# A nanobody against an aspartate/glutamate racemase family protein

The target is a Bacteroidota protein of the aspartate/glutamate racemase family, possibly a single domain of it. Its binding site comprises a helical face, a strand and the adjoining loops. The binder was a 125-residue nanobody, numbered sequentially along its chain and not by an antibody scheme. All structures and binding outcomes were predicted from models of the complex, not measured.

Target sequence: MKKIGLVGGMSWVSTMDYYKFINEGINEKLGGLHFGECIIYSLNFSDIQEKGWVNSYELLLHACESLKRSGADALVLPIFL

Starting nanobody: EVQLVESGGGLVQPGGSLRLSCAASGVTGGKLITGWFRQAPGKGREFVATHFEFRGGGRTNYADSVKGRFTISRDNAGNSVYLQMNSLRAEDTAVYYCLFLHQDPDYPFLFYLYWGQGTQVTVSS

Structure prediction before any mutation:
Amino acid sequence: MKKIGLVGGMSWVSTMDYYKFINEGINEKLGGLHFGECIIYSLNFSDIQEKGWVNSYELLLHACESLKRSGADALVLPIFL
Amino acid sequence: EVQLVESGGGLVQPGGSLRLSCAASGVTGGKLITGWFRQAPGKGREFVATHFEFRGGGRTNYADSVKGRFTISRDNAGNSVYLQMNSLRAEDTAVYYCLFLHQDPDYPFLFYLYWGQGTQVTVSS
């Protein structure tokens, strides 16, 4: 399973839910103590609120690139859930 | 497998124009963020232009240093992205990289980031 990158902070509470759902899904499929190796890039909500999601492309791409540089090629973007 | 191939780079005089192309293969369905970054010798990778598509709406954004001179576009199928560069300056000299952020066709929250290998643009008299 590839390392998962999660772009979060929009809100941090929702990010907790996505993290939970991802790990529950992995564990349901693989059983035992299998979970996702995961990096969370949690955006500062103030930055998102100021620009709105549609206008925050630079923040999104920066988070995605940071996650990819850290070895997370499969990215979760909660704004599409 | 997704592959990105840039082309259209070269040597051009100040004030000249170039059109960069980035062809993506292996892309099926889903939403994309597409764009261009560049890296000059001895500098970090710099944002140039993006096209962001969200819920059927599209938005283009440009670095301040290229606004009014560069235009991002893509073909009807969205598998190729272009960068029209006009009024080129010496400071535009860099390797230009395209990027695709490709939405998984079966899992709409899951995306994959791809970079091209780069194409050299040199602006010199």

In the starting model, the nanobody's framework and its three binding loops, CDR1 to CDR3, shared the target surface from Val54 to Lys68. CDR3 also ran along target residues Asp73 to Leu81, forming backbone hydrogen bonds with Leu75 and Leu77. Each design below was made from the current lead, initially this nanobody, and compared with it.

## The helical face and its margins

The first design combined I33L and Y112F, and the predicted verdict was detrimental. Binder Ile33 in CDR1 had rested on target Leu60 and Leu61, and Tyr112 in CDR3 on target Asp73 and Ala74. The variant could not be placed reliably on the target and was set aside. Either the shifted branch at 33 or the missing hydroxyl at 112 may have mattered.

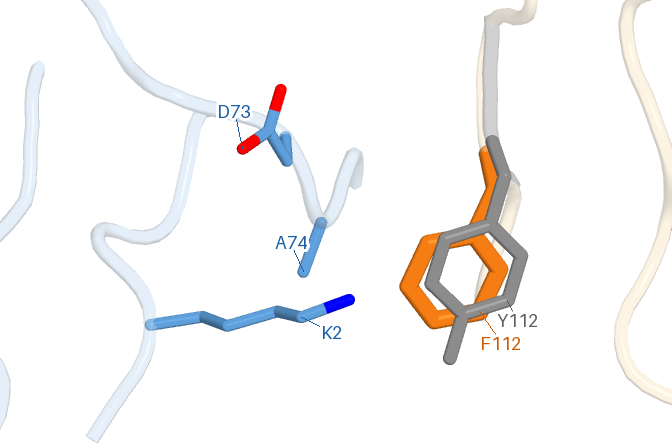
Y112F near target Lys2, Asp73 and Ala74, with the old side chain gray, the new one orange and target residues blue. Only one of the repeated predictions is pictured each time, with dashes for its possible hydrogen bonds; the text counts only contacts that most of the models share.

Consider G30N, G57I and L110I together. Predicted affinity rose, and this design became the current lead. Binder positions 30 and 57 made no lasting contact before or after. In CDR3, Leu110 had only grazed target Ala74, Leu75 and Val76, whereas Ile110 settled against Ala74, although binder Phe109 lost target Val76. Isoleucine's preference for extended backbones may have helped, but no substitution could be credited individually.

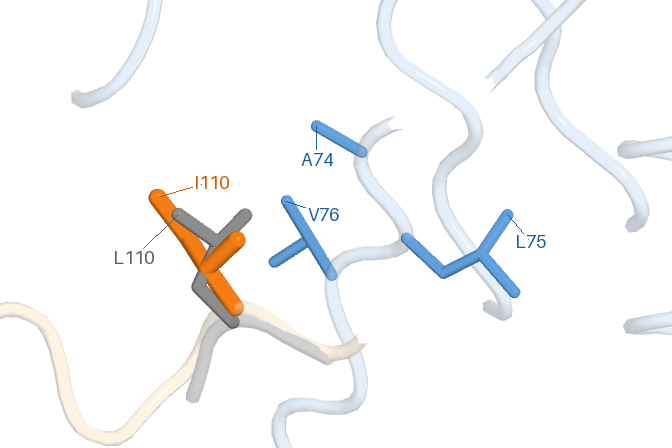
L110I beside target Ala74, Leu75 and Val76.

I33V, made alone, greatly improved predicted binding and was carried forward. In the current lead, binder Ile33 had touched target Leu61; valine kept that contact and added Tyr57. Binder Phe52 also gained contact with target Val54, and framework Asn61 a hydrogen bond to target Glu58. Removing one carbon while keeping the branch near the backbone probably let the surfaces fit more closely.

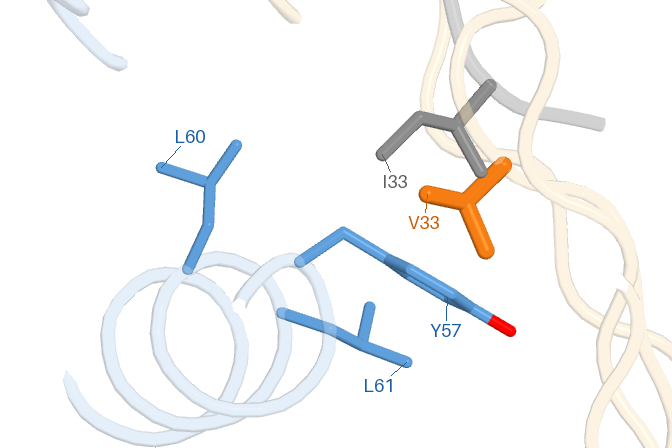
I33V with target Tyr57, Leu60 and Leu61.

For K31P with F54Y, the computed verdict was beneficial, and both entered the current lead. In CDR2, Phe54 had met target Phe80, while Tyr54 reached Trp53 as well, extending an aromatic cluster. Binder Tyr112 picked up contact with target Asp73. Position 31 stayed clear of the target, though proline may have stiffened CDR1. The two contributions were not separated.

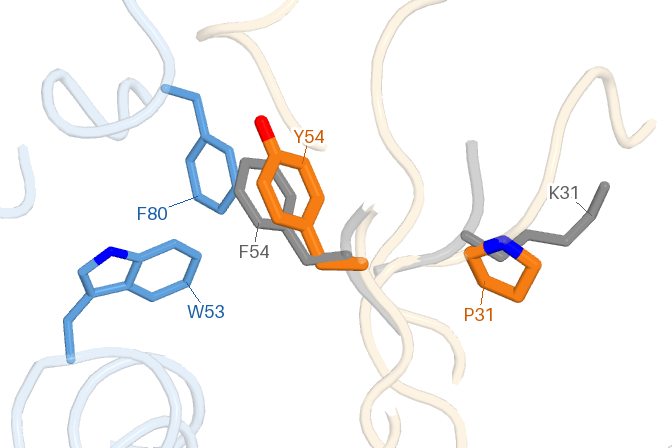
F54Y and K31P, shown with target Trp53 and Phe80.

## CDR2 and the strand-side contacts

Take R59H with Y112D. Relative to the current lead, predicted affinity fell sharply. Arg59 in CDR2 had lain against target Val54 and Tyr57 and hydrogen-bonded to Asn55, while binder Tyr112 had covered target Asp73 and Ala74. No dependable binding arrangement emerged, and the pair was dropped. Histidine lacks arginine's reach, and aspartate would put a like charge near Asp73; either could have contributed.

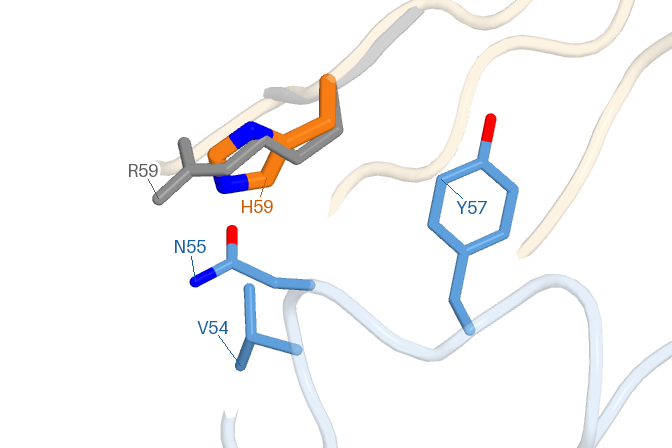
R59H overlaid on the earlier pose, with target Val54, Asn55 and Tyr57.

G58T with Y114W left predicted binding about where it was, and neither was kept. Binder positions 58 in CDR2 and 114 in CDR3 had no persistent target contacts with either residue, so the added bulk apparently went unused. Binder Tyr112 lost its contact with target Asp73 at no evident cost.

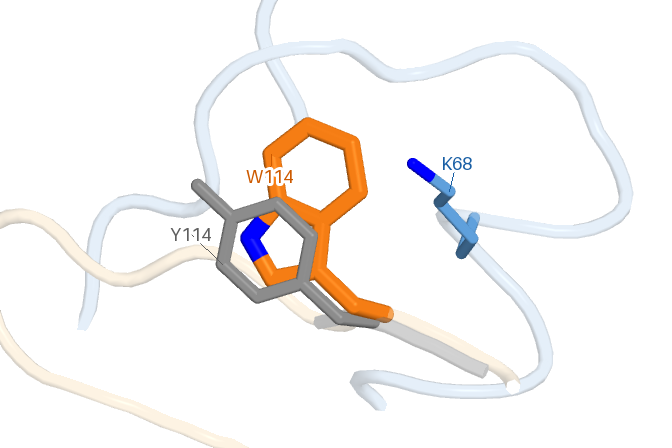
Y114W near target Lys68.

The design carrying F52M, F111L and Y112R was predicted to bind far worse and was discarded. Binder Phe52 had covered target Trp53, Val54 and Tyr57. Phe111 had paired its backbone with target Leu75 and laid its ring against Leu77 and Phe80. With these rings gone, along with that of Tyr112 beside target Asp73 and Ala74, the modeled placement became uncertain. Flat surfaces may have been needed at one or more of the three positions.

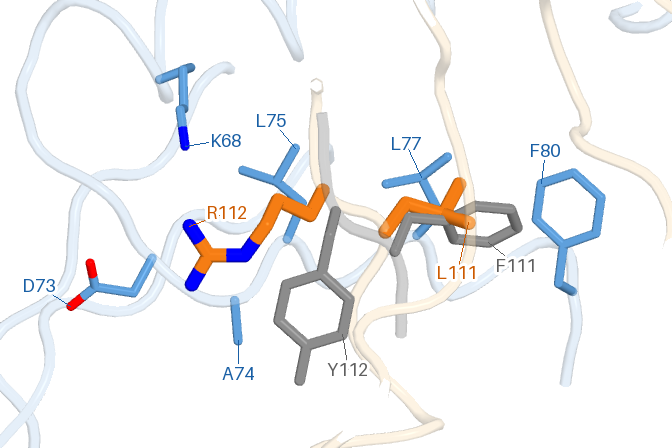
F111L and Y112R overlaid on the earlier pose, with target Asp73, Ala74, Leu75, Leu77 and Phe80.

Consider F52L, L99A and F109L. Expected affinity dropped steeply, so the current lead stood. Binder Leu52 retained target Tyr57 but lost Trp53 and Val54, and Ala99 in CDR3 no longer reached target Leu61. Leu109 kept the backbone bond to target Leu77 and the contact with Leu81, but exchanged Phe80 for Pro78. The smaller side chains probably buried too little nonpolar surface, which backbone pairing did not make up for.

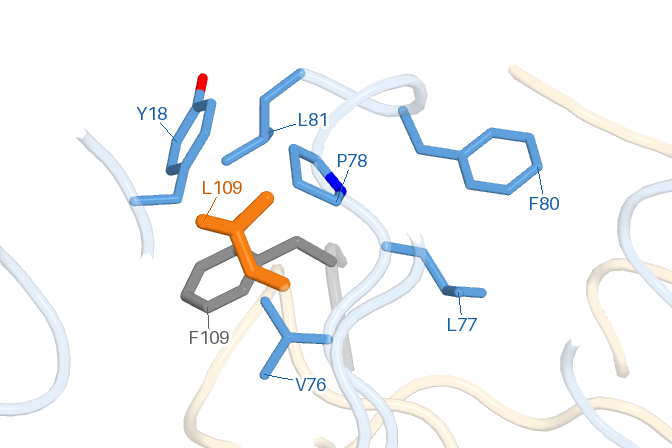
F109L among target Leu77, Pro78, Phe80 and Leu81.

## Around target Tyr57 and Phe80

T50S, Y54D and F109Y together severely impaired predicted binding and were not retained. In CDR2, Thr50 had both touched and hydrogen-bonded to target Tyr57, whereas serine only brushed Tyr57 and Leu61. Binder Asp54 lost target Trp53 and Phe80, plausibly because a small charged group suits aromatic surroundings poorly. Tyr109 kept target Leu77 and Leu81 but lost Phe80. Binder Arg59 also lost target Asn55 and Tyr57, and new contacts from Phe47, Phe52 and Asn61 evidently did not compensate.

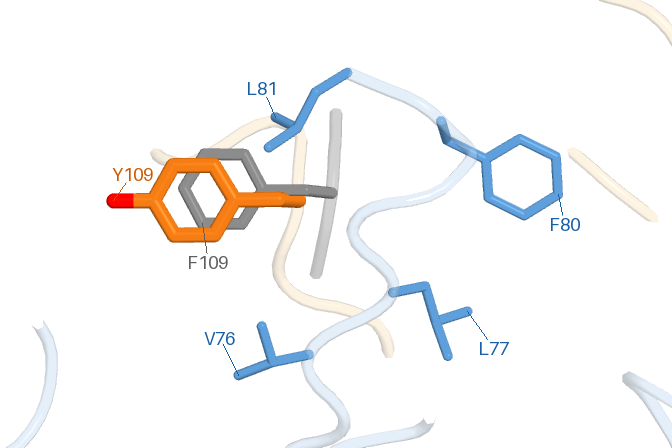
F109Y with target Val76, Leu77, Phe80 and Leu81.

For L32V, V33M and Y54V, the predicted verdict was strongly detrimental, and the set was dropped. Binder Val32 touched target Phe80 as leucine had, but Met33 kept only Leu61, losing Tyr57, and Val54 kept only Phe80, losing Trp53. Binder Thr50 lost its hydrogen bond to target Tyr57. Binder Phe52 gave up target Trp53 and Tyr57 for Phe80, while Phe47 gained Tyr57 and Glu58. The longer methionine or the missing ring may have shifted the whole fit.

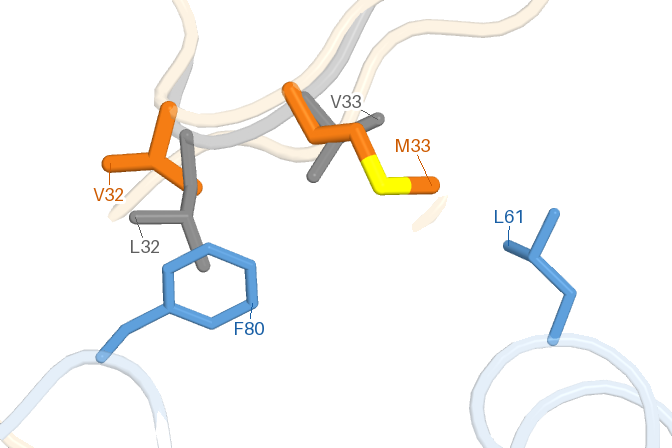
V33M and L32V with target Leu61 and Phe80, the old binder overlaid on the new pose.

## CDR3 near target Cys64 and Lys68

Take Y114W on its own. Predicted affinity was neither appreciably raised nor lowered, and tyrosine stayed. Binder Tyr114 had made no regular contact, and the larger ring merely skimmed target Lys68, suggesting a position at the edge of the interface.

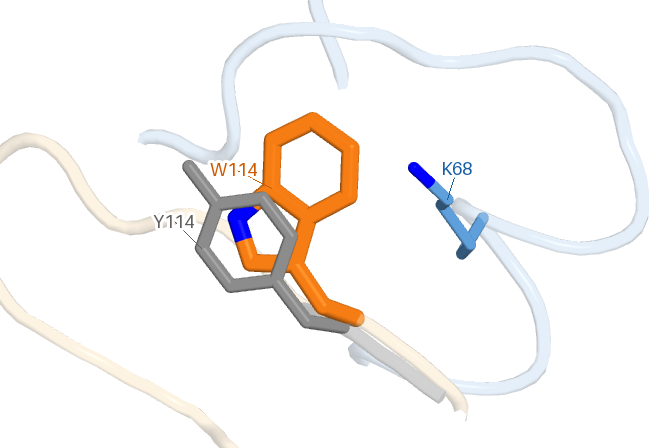
Y114W beside target Lys68.

L101T with L113F greatly weakened predicted binding and was set aside. Binder Leu101 had rested on target Leu61 and Cys64. Leu113 had met target Cys64 and Glu65, with its backbone hydrogen-bonded to Lys68. The variant had no trustworthy position on the target. Threonine may have been too short and polar for this helical patch, or phenylalanine too bulky.

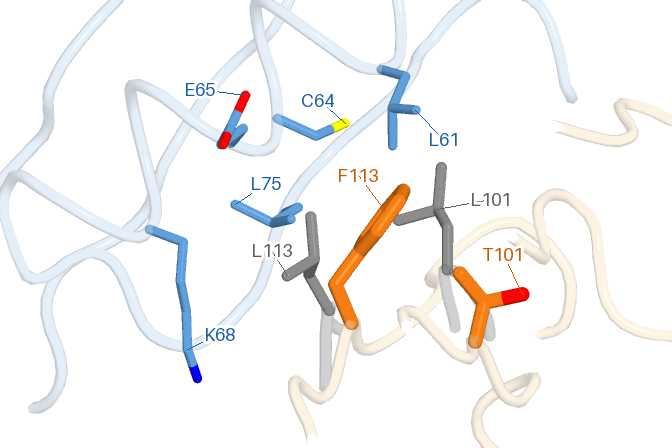
L113F and L101T overlaid on the earlier pose, with target Leu61, Cys64, Glu65 and Lys68.

## The CDR2 face and neighboring loops

The F52R and Y112S design was computed to bind much more poorly and was not kept. It removed the binder rings that had covered target Trp53, Val54 and Tyr57 on one side and Asp73 and Ala74 on the other. The model gave no reliable complex. A charge on the nonpolar patch and lost surface at 112 were both plausible causes.

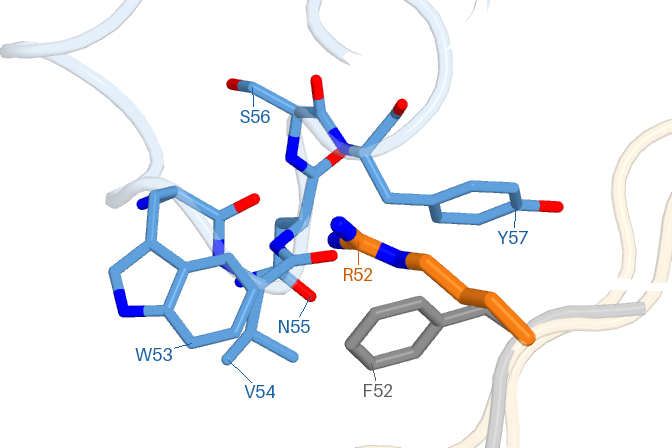
F52R overlaid on the earlier pose, with target Trp53, Val54 and Tyr57.

Consider L32Y, R59Y and L99P. Predicted affinity was far lower, leaving the current lead in place. Binder Leu32 had contacted target Phe80, Arg59 the patch of Val54, Asn55 and Tyr57, and Leu99 target Leu61. The new contacts could not be determined with confidence. Proline may have distorted the base of CDR3, and the tyrosines may have fitted their sites poorly.

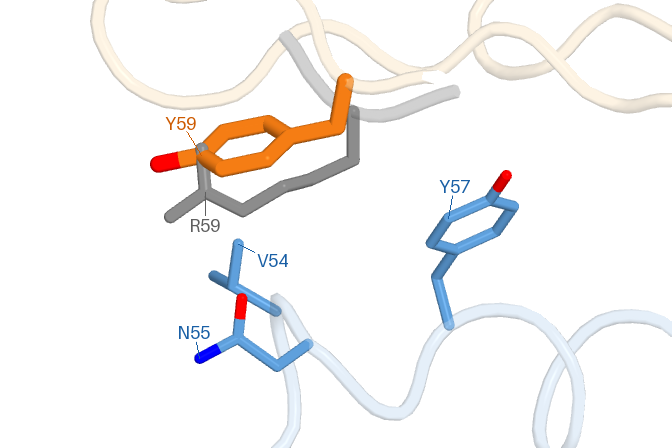
R59Y overlaid on the earlier pose, with target Val54, Asn55 and Tyr57.

G58T alone made no real difference to predicted binding and was not adopted. Neither glycine nor threonine engaged the target, and CDR2 apparently tolerated the added side chain.

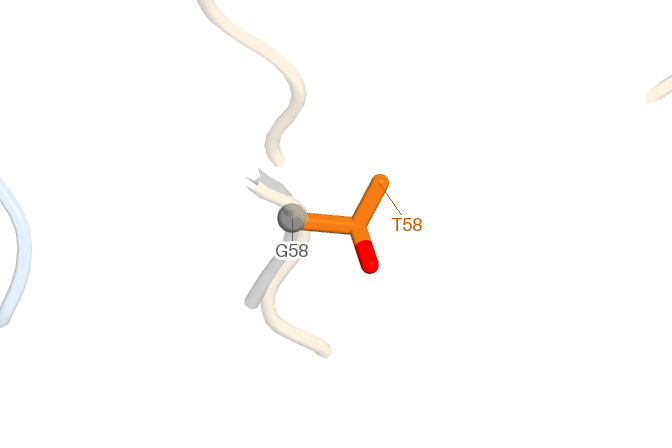
G58T, with no target residue close enough to be drawn.

For L32Y, L101F and Y112H, the predicted verdict was heavily detrimental, and none was retained. Binder Leu32 had touched target Phe80, Leu101 target Leu61 and Cys64, and Tyr112 target Asp73 and Ala74. The variant's placement was again unresolved. Rings may have crowded the two leucine sites, while histidine offered less surface than tyrosine.

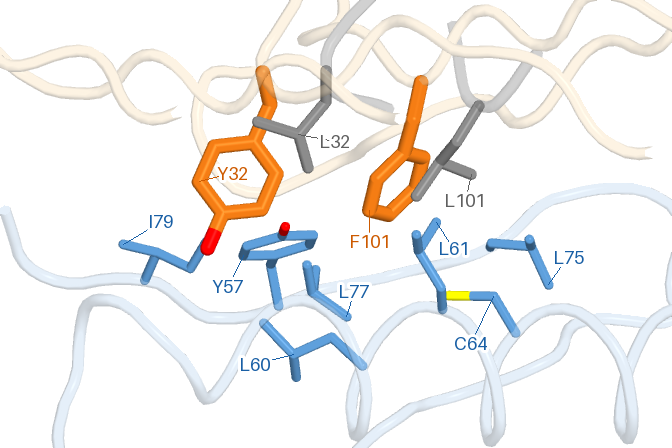
L101F and L32Y, with target residues including Tyr57, Leu60, Leu61 and Cys64.

## The interface as a whole

The best design carried G30N, K31P, I33V, F54Y, G57I and L110I. It was predicted to bind far better than the starting nanobody, with a confidently modeled interface.

Final nanobody: EVQLVESGGGLVQPGGSLRLSCAASGVTGNPLVTGWFRQAPGKGREFVATHFEYRGIGRTNYADSVKGRFTISRDNAGNSVYLQMNSLRAEDTAVYYCLFLHQDPDYPFIFYLYWGQGTQVTVSS

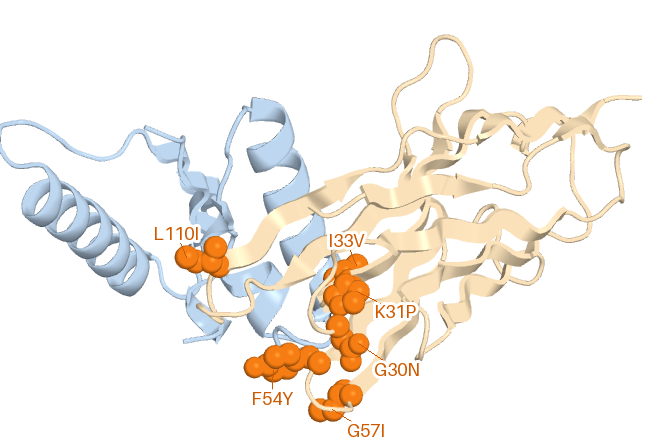
The final complex, with the target pale blue, the binder pale orange and side chains that differ from the start as orange spheres.

On the target's helical face, the predictions favored compact nonpolar side chains: binder Val33 against Tyr57 and Leu61, and leucines at 99, 101 and 113 over Leu61, Cys64 and Glu65. Valine at 33 was the only gain traced to a single substitution. Around target Trp53, Val54 and Phe80, they favored binder rings at 52, 54, 109 and 111, with Leu32 alongside. Binder Thr50, Arg59 and Asn61 supplied hydrogen bonds to target Asn55, Tyr57 and Glu58, while the CDR3 backbone bonded to Lys68, Leu75 and Leu77.

The predictions argued against longer side chains at binder position 33, smaller or charged ones at 52 and 54, and resizing the interface leucines. Every design that replaced Tyr112 fared worse. These cautions remain tentative, because the losses all came from combined substitutions. Extra bulk at binder positions 58 and 114 brought no predicted benefit.